Minibinder mutations against a phage tail protein

This site on a phage tail protein poses a problem of mixed chemistry. A binder has to cover greasy side chains on helices and strands while finding partners for the polar side chains and exposed backbone of the neighboring loops. Here, structures and binding effects alike are inferred by computation, with nothing measured.

The target sequence: MADTSNGIMYGVAEITFKSSAASSEEKTLGWIDENGLQPAGTEPQFLEIFAAQVLDGAVETILQNPGSEAFTLNLIQLKAKNLEDIFGGKAESDGSYTPPASFIVTGVLTIKMHSGHSFRVFNARLSKTTFQNGMNMQNVLGFGIRVDMLKPTDGKERRYRIYPPGVEPDTADGTADSAGE

The starting binder, of 93 residues: SERAIEAFVQRLADDEEDRELLREILRLFVELLRRAREGPESEEFLRRFSAIRTDLQIAIYLYQISAGDPAAREIVRDLFRTIRQRFEELRNS

Predicted starting complex, target first:
């Protein structure tokens, strides 16, 4: 699935999440589609609006400054077991996923880009409130979530960090995940 | 399309060195986007283009939130330079 060639599957940065719940381990949440990260409360419009301007002839002032504390992304190539472990709901025996009515979870979110750069949010709140009761996703191709970058729980001021290629976040941060003392 | 590129970089970037880097990237993006839409390009070309495009979309967001953070901003500039190189390699393949 991650190697499948279609437009949504291409260019996917890998996203992993370590829940703040006890005994949690870092898990691959999935991959981000080509829309990347979008400011919360705006439409996902940066590069797509630019492309439309180039191809279709003009829209003025489309780029908006994002809120600095939240963004959205669209997860693809999801594993039902990982969704259950992190978000709740139920991973069904046939490989489908029945989501909970909504979720809010916190933890350390890490995104590894095709370039080799990484982006980490040290206290990320992941949420979605639009699931209907009884929904079952037989083939989860897209799964939009909101990420709020909360104050870190480790007493440090930085909410996020960007890492150059070849620099592993766990090494650069020392004991930077929330699992340590 | 130069007008669209200029409008975009003026809104996004806050110094001229960053604007010039973004102009170069966006010119490459436009060229490759047209090839992806209009030409008979291979599946591997389309896959590579989409991967770089995803990184570019992330980089633009990271650039915006790193205003006032010089250390983060310099890493984002390195990310932009990597994206430029990857687009150049794809254009030449």
């Amino acid at each position: 699935m991650a190697d499948t060639s279609n437009g949504i599957m291409y260019g996917v940065a890998e996203i992993t999440f370590k829940s703040s719940a006890a005994s949690s381990e870092e898990k691959t949440l999935g991959w981000i589609d080509e829309n990347g990260l979008q400011p919360a409360g705006t439409e996902p419009q940066f590069l797509e609006i630019f492309a439309a301007q180039v191809l279709d002839g003009a829209v003025e002032t489309i780029l908006q400054n994002p809120g600095s504390e939240a963004f959205t992304l669209n997860l693809i190539q999801l594993k039902a077991k990982n969704l259950e472990d992190i978000f709740g709901g139920k991973a069904e025996s046939d490989g489908s996923y029945t989501p909970p009515a909504s979720f809010i979870v916190t933890g350390v979110l890490t995104i590894k880009m095709h370039s080799g750069h990484s982006f980490r949010v040290f206290n990320a709140r992941l949420s979605k409130t639009t699931f209907q009761n009884g929904m079952n996703m037989q083939n989860v191709l897209g799964f939009g979530i909101r990420v709020d970058m909360l104050k870190p729980t480790d007493g440090k001021e930085r909410r996020y960090r960007i890492y150059p290629p070849g620099v592993e976040p766990d090494t650069a941060d020392g004991t930077a995940d929330s699992a340590g003392e | 399309s130069e007008r669209a590129i200029e409008a975009f970089v003026q809104r996004l970037a806050d110094d001229e060195e960053d604007r010039e880097l973004l102009r170069e990237i966006l010119r490459l993006f436009v060229e490759l986007l047209r090839r992806a839409r209009e030409g008979p390009e291979s599946e591997e070309f389309l896959r590579r283009f989409s991967a770089i495009r995803t990184d570019l979309q992330i980089a633009i967001y990271l650039y915006q939130i790193s205003a006032g953070d010089p250390a983060a901003r310099e890493i984002v500039r390195d990310l932009f330079r990597t994206i430029r190189q990857r687009f150049e390699e794809l254009r030449n393949s």

The binder has four helices. Helices 1 and 2 meet the target's helical patch around F50, while helices 3 and 4 lie against its strands and loops. Each mutant is made from the best design so far and compared with it. Below, residues belong to the binder unless attributed to the target.

1. One would expect A4V with I58M to bind more weakly than the starting design, so neither is kept. V4 in helix 1 adds target Q53 and V54 to the alanine's contact with target F50. M58 in helix 3 retains target L37 and M113 but loses G36. Flexible methionine may fit less snugly than branched isoleucine, though the two effects cannot be separated.

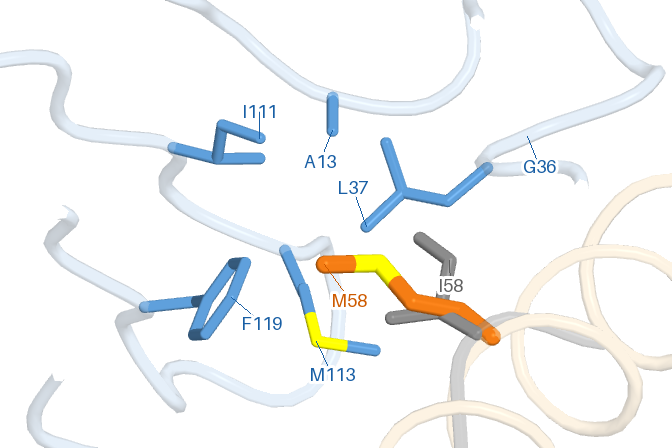
I58M near target L37 and M113, with the old side chain gray, the new one orange and target residues blue. Throughout, dashed lines are the polar contacts of just the one model drawn; the description keeps to bonds found in a majority of the models.

2. With L46I and V76F, predicted affinity is lower, and both are dropped. Position 46 in helix 3 gives up a marginal contact with target Y10. In helix 4, F76 packs against target I162, which valine only grazes, but I65 loses target F119 and I75 loses target P164. The ring may gain its contact at its neighbors' expense.

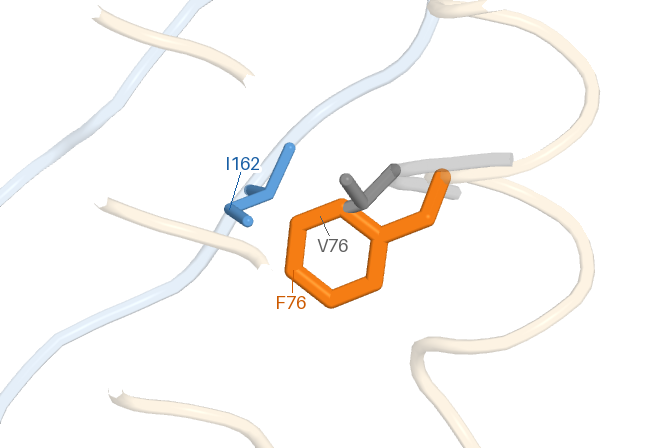
V76F beside target I162.

3. R11I with D55T seems to disfavor the modelled complex and is set aside. I11 in helix 1 still touches target L63 but cannot hydrogen-bond to its backbone as arginine does. In helix 3, D55 packs against target M113 and H114 and bonds to the backbone of H114 and S115, whereas threonine merely brushes target V12. Either loss of polar anchoring could be responsible.

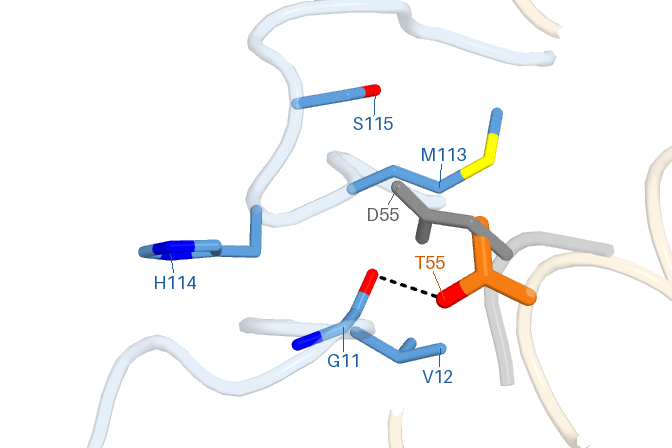
D55T with target V12, M113, H114 and S115.

4. Our model suggests that R37W with T54Y greatly hinders recognition, so neither is retained. W37 in helix 2 hardly reaches target L55, against which arginine packs. Y54 in helix 3 meets the same target V12 and E34 as threonine, and Q57 loses target N35. The added bulk finds no new partners, but the contacts do not explain so large a penalty.

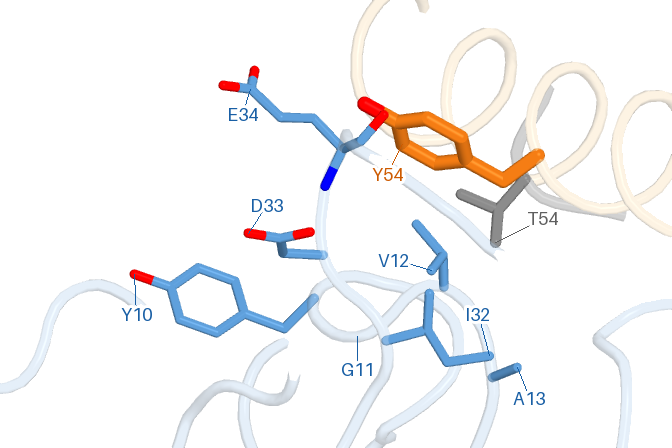
T54Y with target V12, D33 and E34.

5. Given L62D and D69Y, predicted binding drops sharply, and the pair is discarded. No reliable complex emerges. L62 in helix 3 ordinarily rests against target F119 and I162, while the loop residue D69 only skims target Y160. Burying a carboxylate against that hydrophobic surface is the likelier problem.

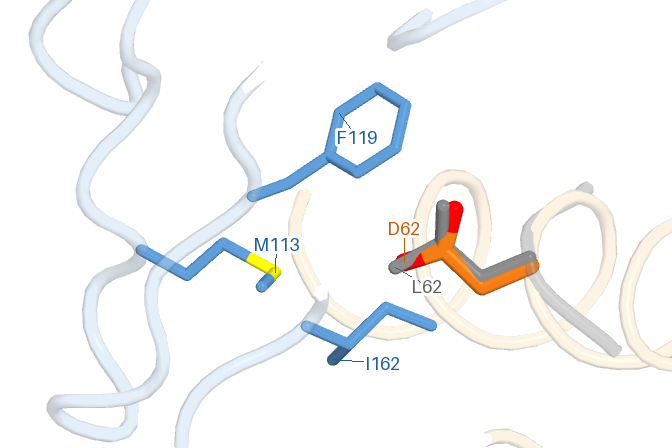
L62D, overlaid on the earlier design's pose, with target M113, F119 and I162.

6. The Y61W, I75Y mutant is predicted to be far looser and is not taken forward. Y61 in helix 3 sits against target L37, P39 and F71, and I75 in helix 4 against target I162 and P164. Both side chains grow, and either might crowd the interface, but the placement is too uncertain to tell.

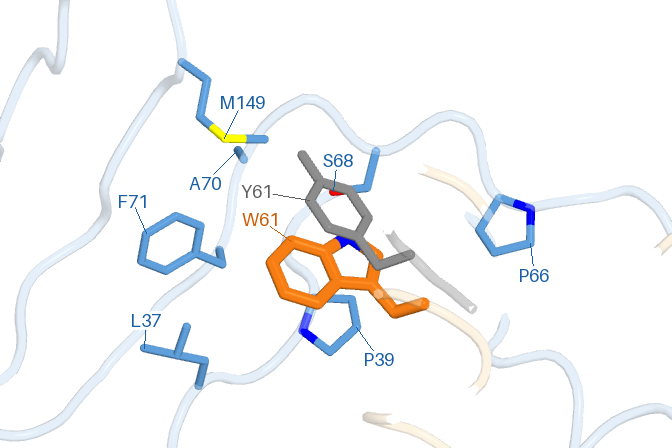
Y61W with target L37, P39 and F71.

7. One would expect I75F with V76I to bind much more weakly, so the starting design stands. Again the binder cannot be placed with confidence. Both helix 4 positions originally face target I162, with I75 making the firmer contact. This mutant and the last share a ring at 75, suggesting limited room there.

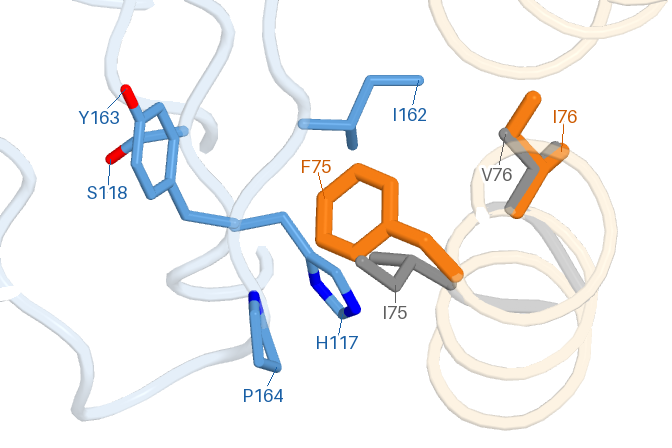
I75F and V76I, overlaid on the earlier design's pose, near target I162 and P164.

8. Once R11K and V76Y are in, computed affinity is lower, and both are left behind. K11 still packs against target L63, but its backbone hydrogen bond moves from there to target T61. Y76 reaches target I162 while I65 loses target F119, just as with F76. A ring at 76 may nudge the neighboring packing, although lysine could also carry the cost.

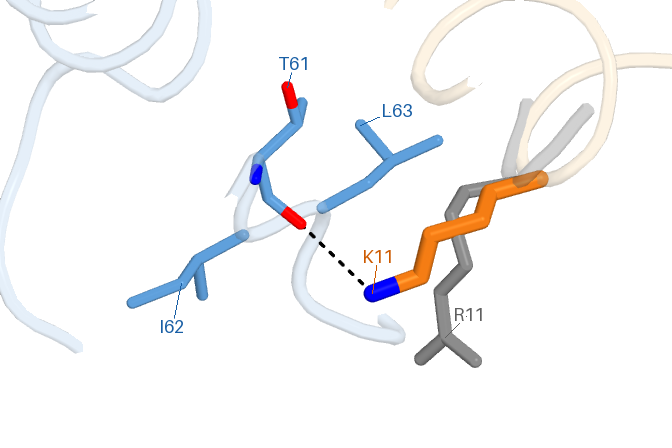
R11K with target T61, I62 and L63.

9. I25V with Y61W seems to favor the modelled complex, and this becomes the best design so far. Neither residue at position 25, in helix 2, makes lasting contact with the target. W61 keeps target L37, P39 and F71 and adds P66, F119 and M149, while T54 and Q57 gain bonds to the backbone of target E34 and L37, respectively. Some packing by Q57 and I58 is lost. The broad indole plausibly fills this hydrophobic pocket better, though I25V may help indirectly. The result also points to I75Y as the trouble in mutant 6.

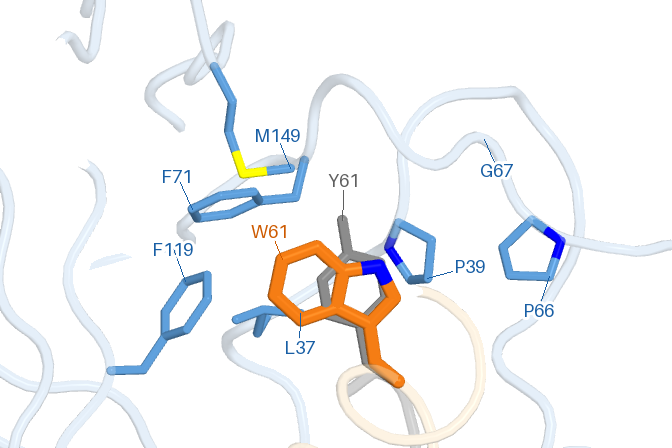
Y61W among target L37, P39, P66, F71, F119 and M149.

10. Our model suggests that Q57R with D69Q strongly hinders recognition, and neither is adopted. Q57 in helix 3 hydrogen-bonds to target Q45 and the backbone of target L37. Arginine trades these for the target's E34 backbone and a salt bridge with its E48. Q69 bonds to target Y160, but T54 and I65 lose packing. The new polar contacts apparently fail to repay those displaced.

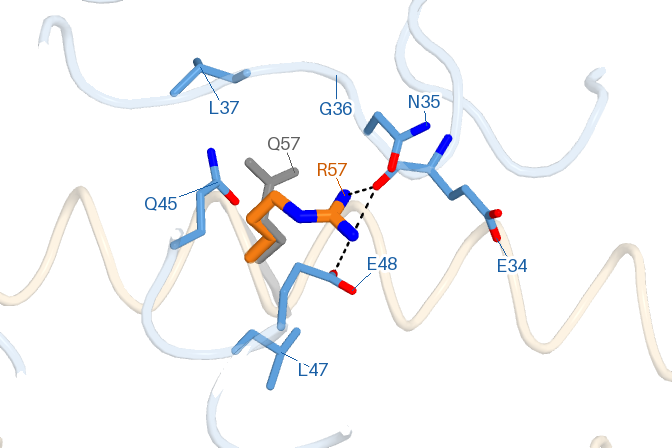
Q57R with target E34, L37, Q45 and E48.

11. With R37V and R47S, predicted binding falls steeply, so both are rejected. V37 still packs against target L55, and position 47 in helix 3 is peripheral either way. Elsewhere, T54 loses packing with target D33 and E34, and I60 with target L47. Removing positive charge near an acidic target may matter, but the local contacts offer little explanation.

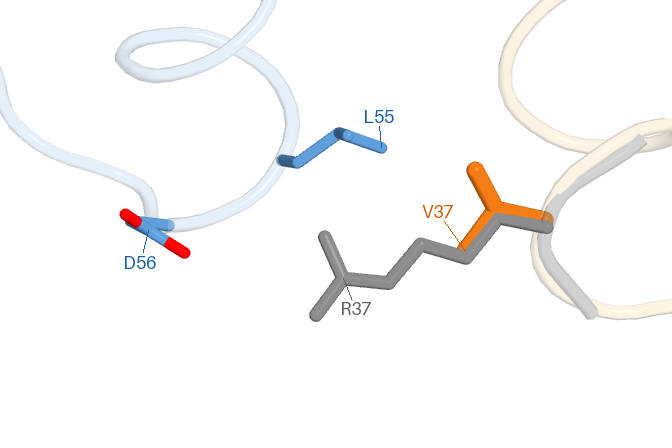
R37V near target L55 and D56.

12. The F8L, I75V mutant is likely looser, by prediction, and goes no further. F8 in helix 1 spans target F46, I49, F50, Q53 and L63, whereas leucine reaches only F46 and F50. V75 keeps target I162 and P164 and adds Y163. The smaller footprint at 8 is the more obvious suspect.

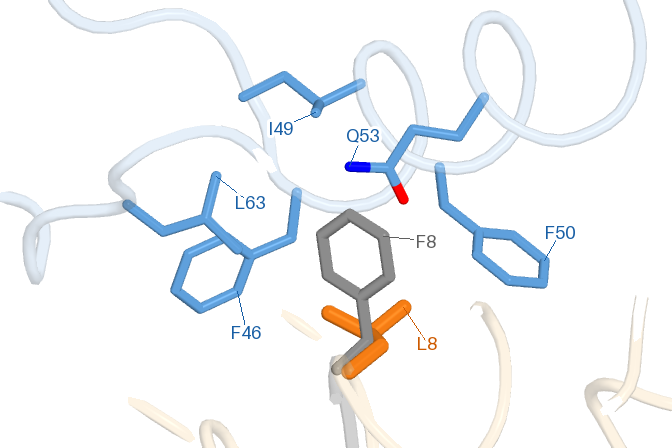
F8L with target F46, I49, F50, Q53 and L63.

13. One would expect I65K with L79K to bind far more weakly, and neither is kept. The model finds no convincing arrangement. I65 in helix 3 normally lies against target S68, F119 and Y160, and L79 in helix 4 against target M113 and H117. Lysines here would probably bury charge without a compensating partner.

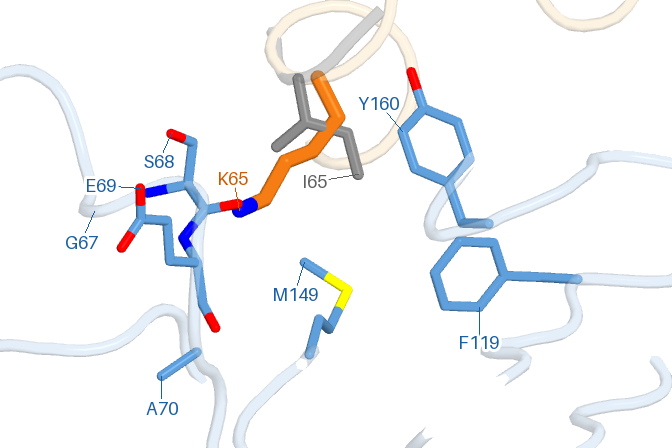
I65K, overlaid on the earlier design's pose, with target S68, F119 and Y160.

14. With R53I and D55Y, predicted affinity is much lower, and the pair is dropped. This complex is also too uncertain for reading contacts. Isoleucine replaces a helix 3 arginine lying against acidic target E34, and tyrosine replaces the aspartate that bonds to the target's H114–S115 backbone. Together with mutant 3, this suggests that the loop suits a compact carboxylate.

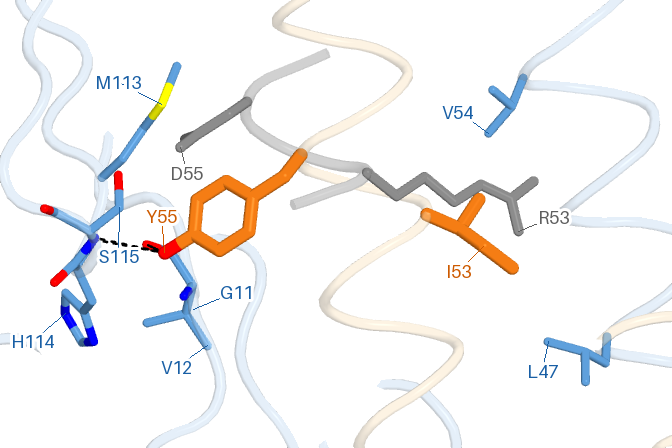
D55Y and R53I with target L47, M113, H114 and S115.

15. L33Y with R34Q seems to favor the computed complex and becomes the best design so far. In helix 2, Y33 keeps the leucine's contacts with target A51 and L55 and extends to E48. Q34 packs against target L55, whereas arginine only grazes target V54. A4 and I5 gain target V54 and V30 gains target A51, though R37 loses target L55, and A51 and T54 lose target V12. Helices 1 and 2 may sit better on the helical patch, with credit belonging to the pair.

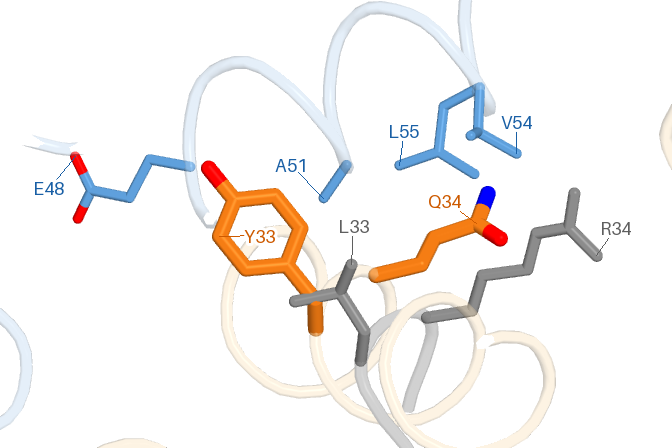
L33Y and R34Q with target E48, A51, V54 and L55.

16. Our model suggests that I5V with Q57Y hinders recognition, so neither is carried forward. V5 in helix 1 preserves the contact with target V54. Y57 packs against target F46 and L47 but gives up the bond to the target's L37 backbone. R57 also loses that bond, so it may be worth more than the added packing.

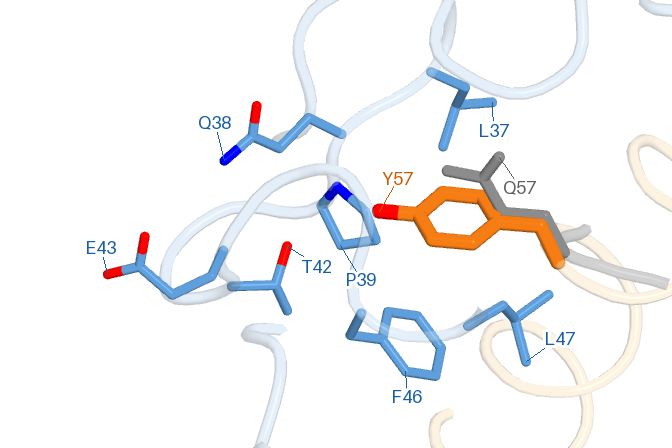
Q57Y with target L37, F46 and L47.

The best design overall is mutant 15, which carries I25V, Y61W, L33Y and R34Q. Its modelled interface is confident, and it is predicted to bind better than the starting design.

The final sequence: SERAIEAFVQRLADDEEDRELLREVLRLFVELYQRAREGPESEEFLRRFSAIRTDLQIAIWLYQISAGDPAAREIVRDLFRTIRQRFEELRNS

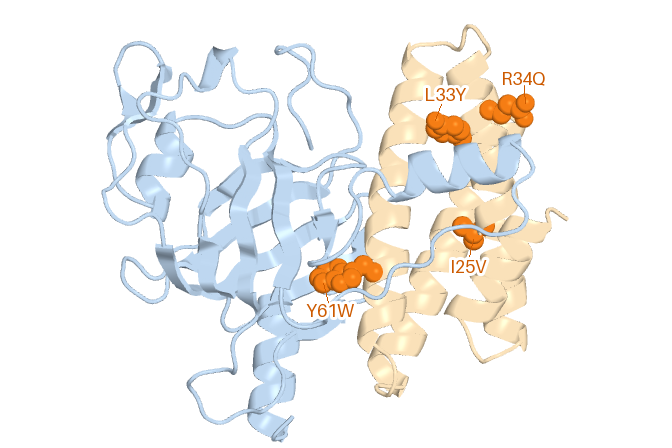
The final complex, with the target pale blue, the binder pale orange and side chains that differ from the start as orange spheres.

What the predictions favor for this target is a hydrophobic core with well-placed polar anchors, bearing in mind that every mutation was tested in a pair. W61 supplies a broad ring for the pocket around target L37, F71 and F119, supported by aliphatic I58, L62, I65, I75 and L79. The target's helical patch suits aromatic F8 and Y33, with neutral Q34 alongside. R11, T54, D55 and Q57 provide hydrogen bonds to target backbone. The predictions argue against charges at 62, 65 or 79, rings at 54, 75 or 76, a smaller side chain at 8, and replacing R37, D55 or Q57.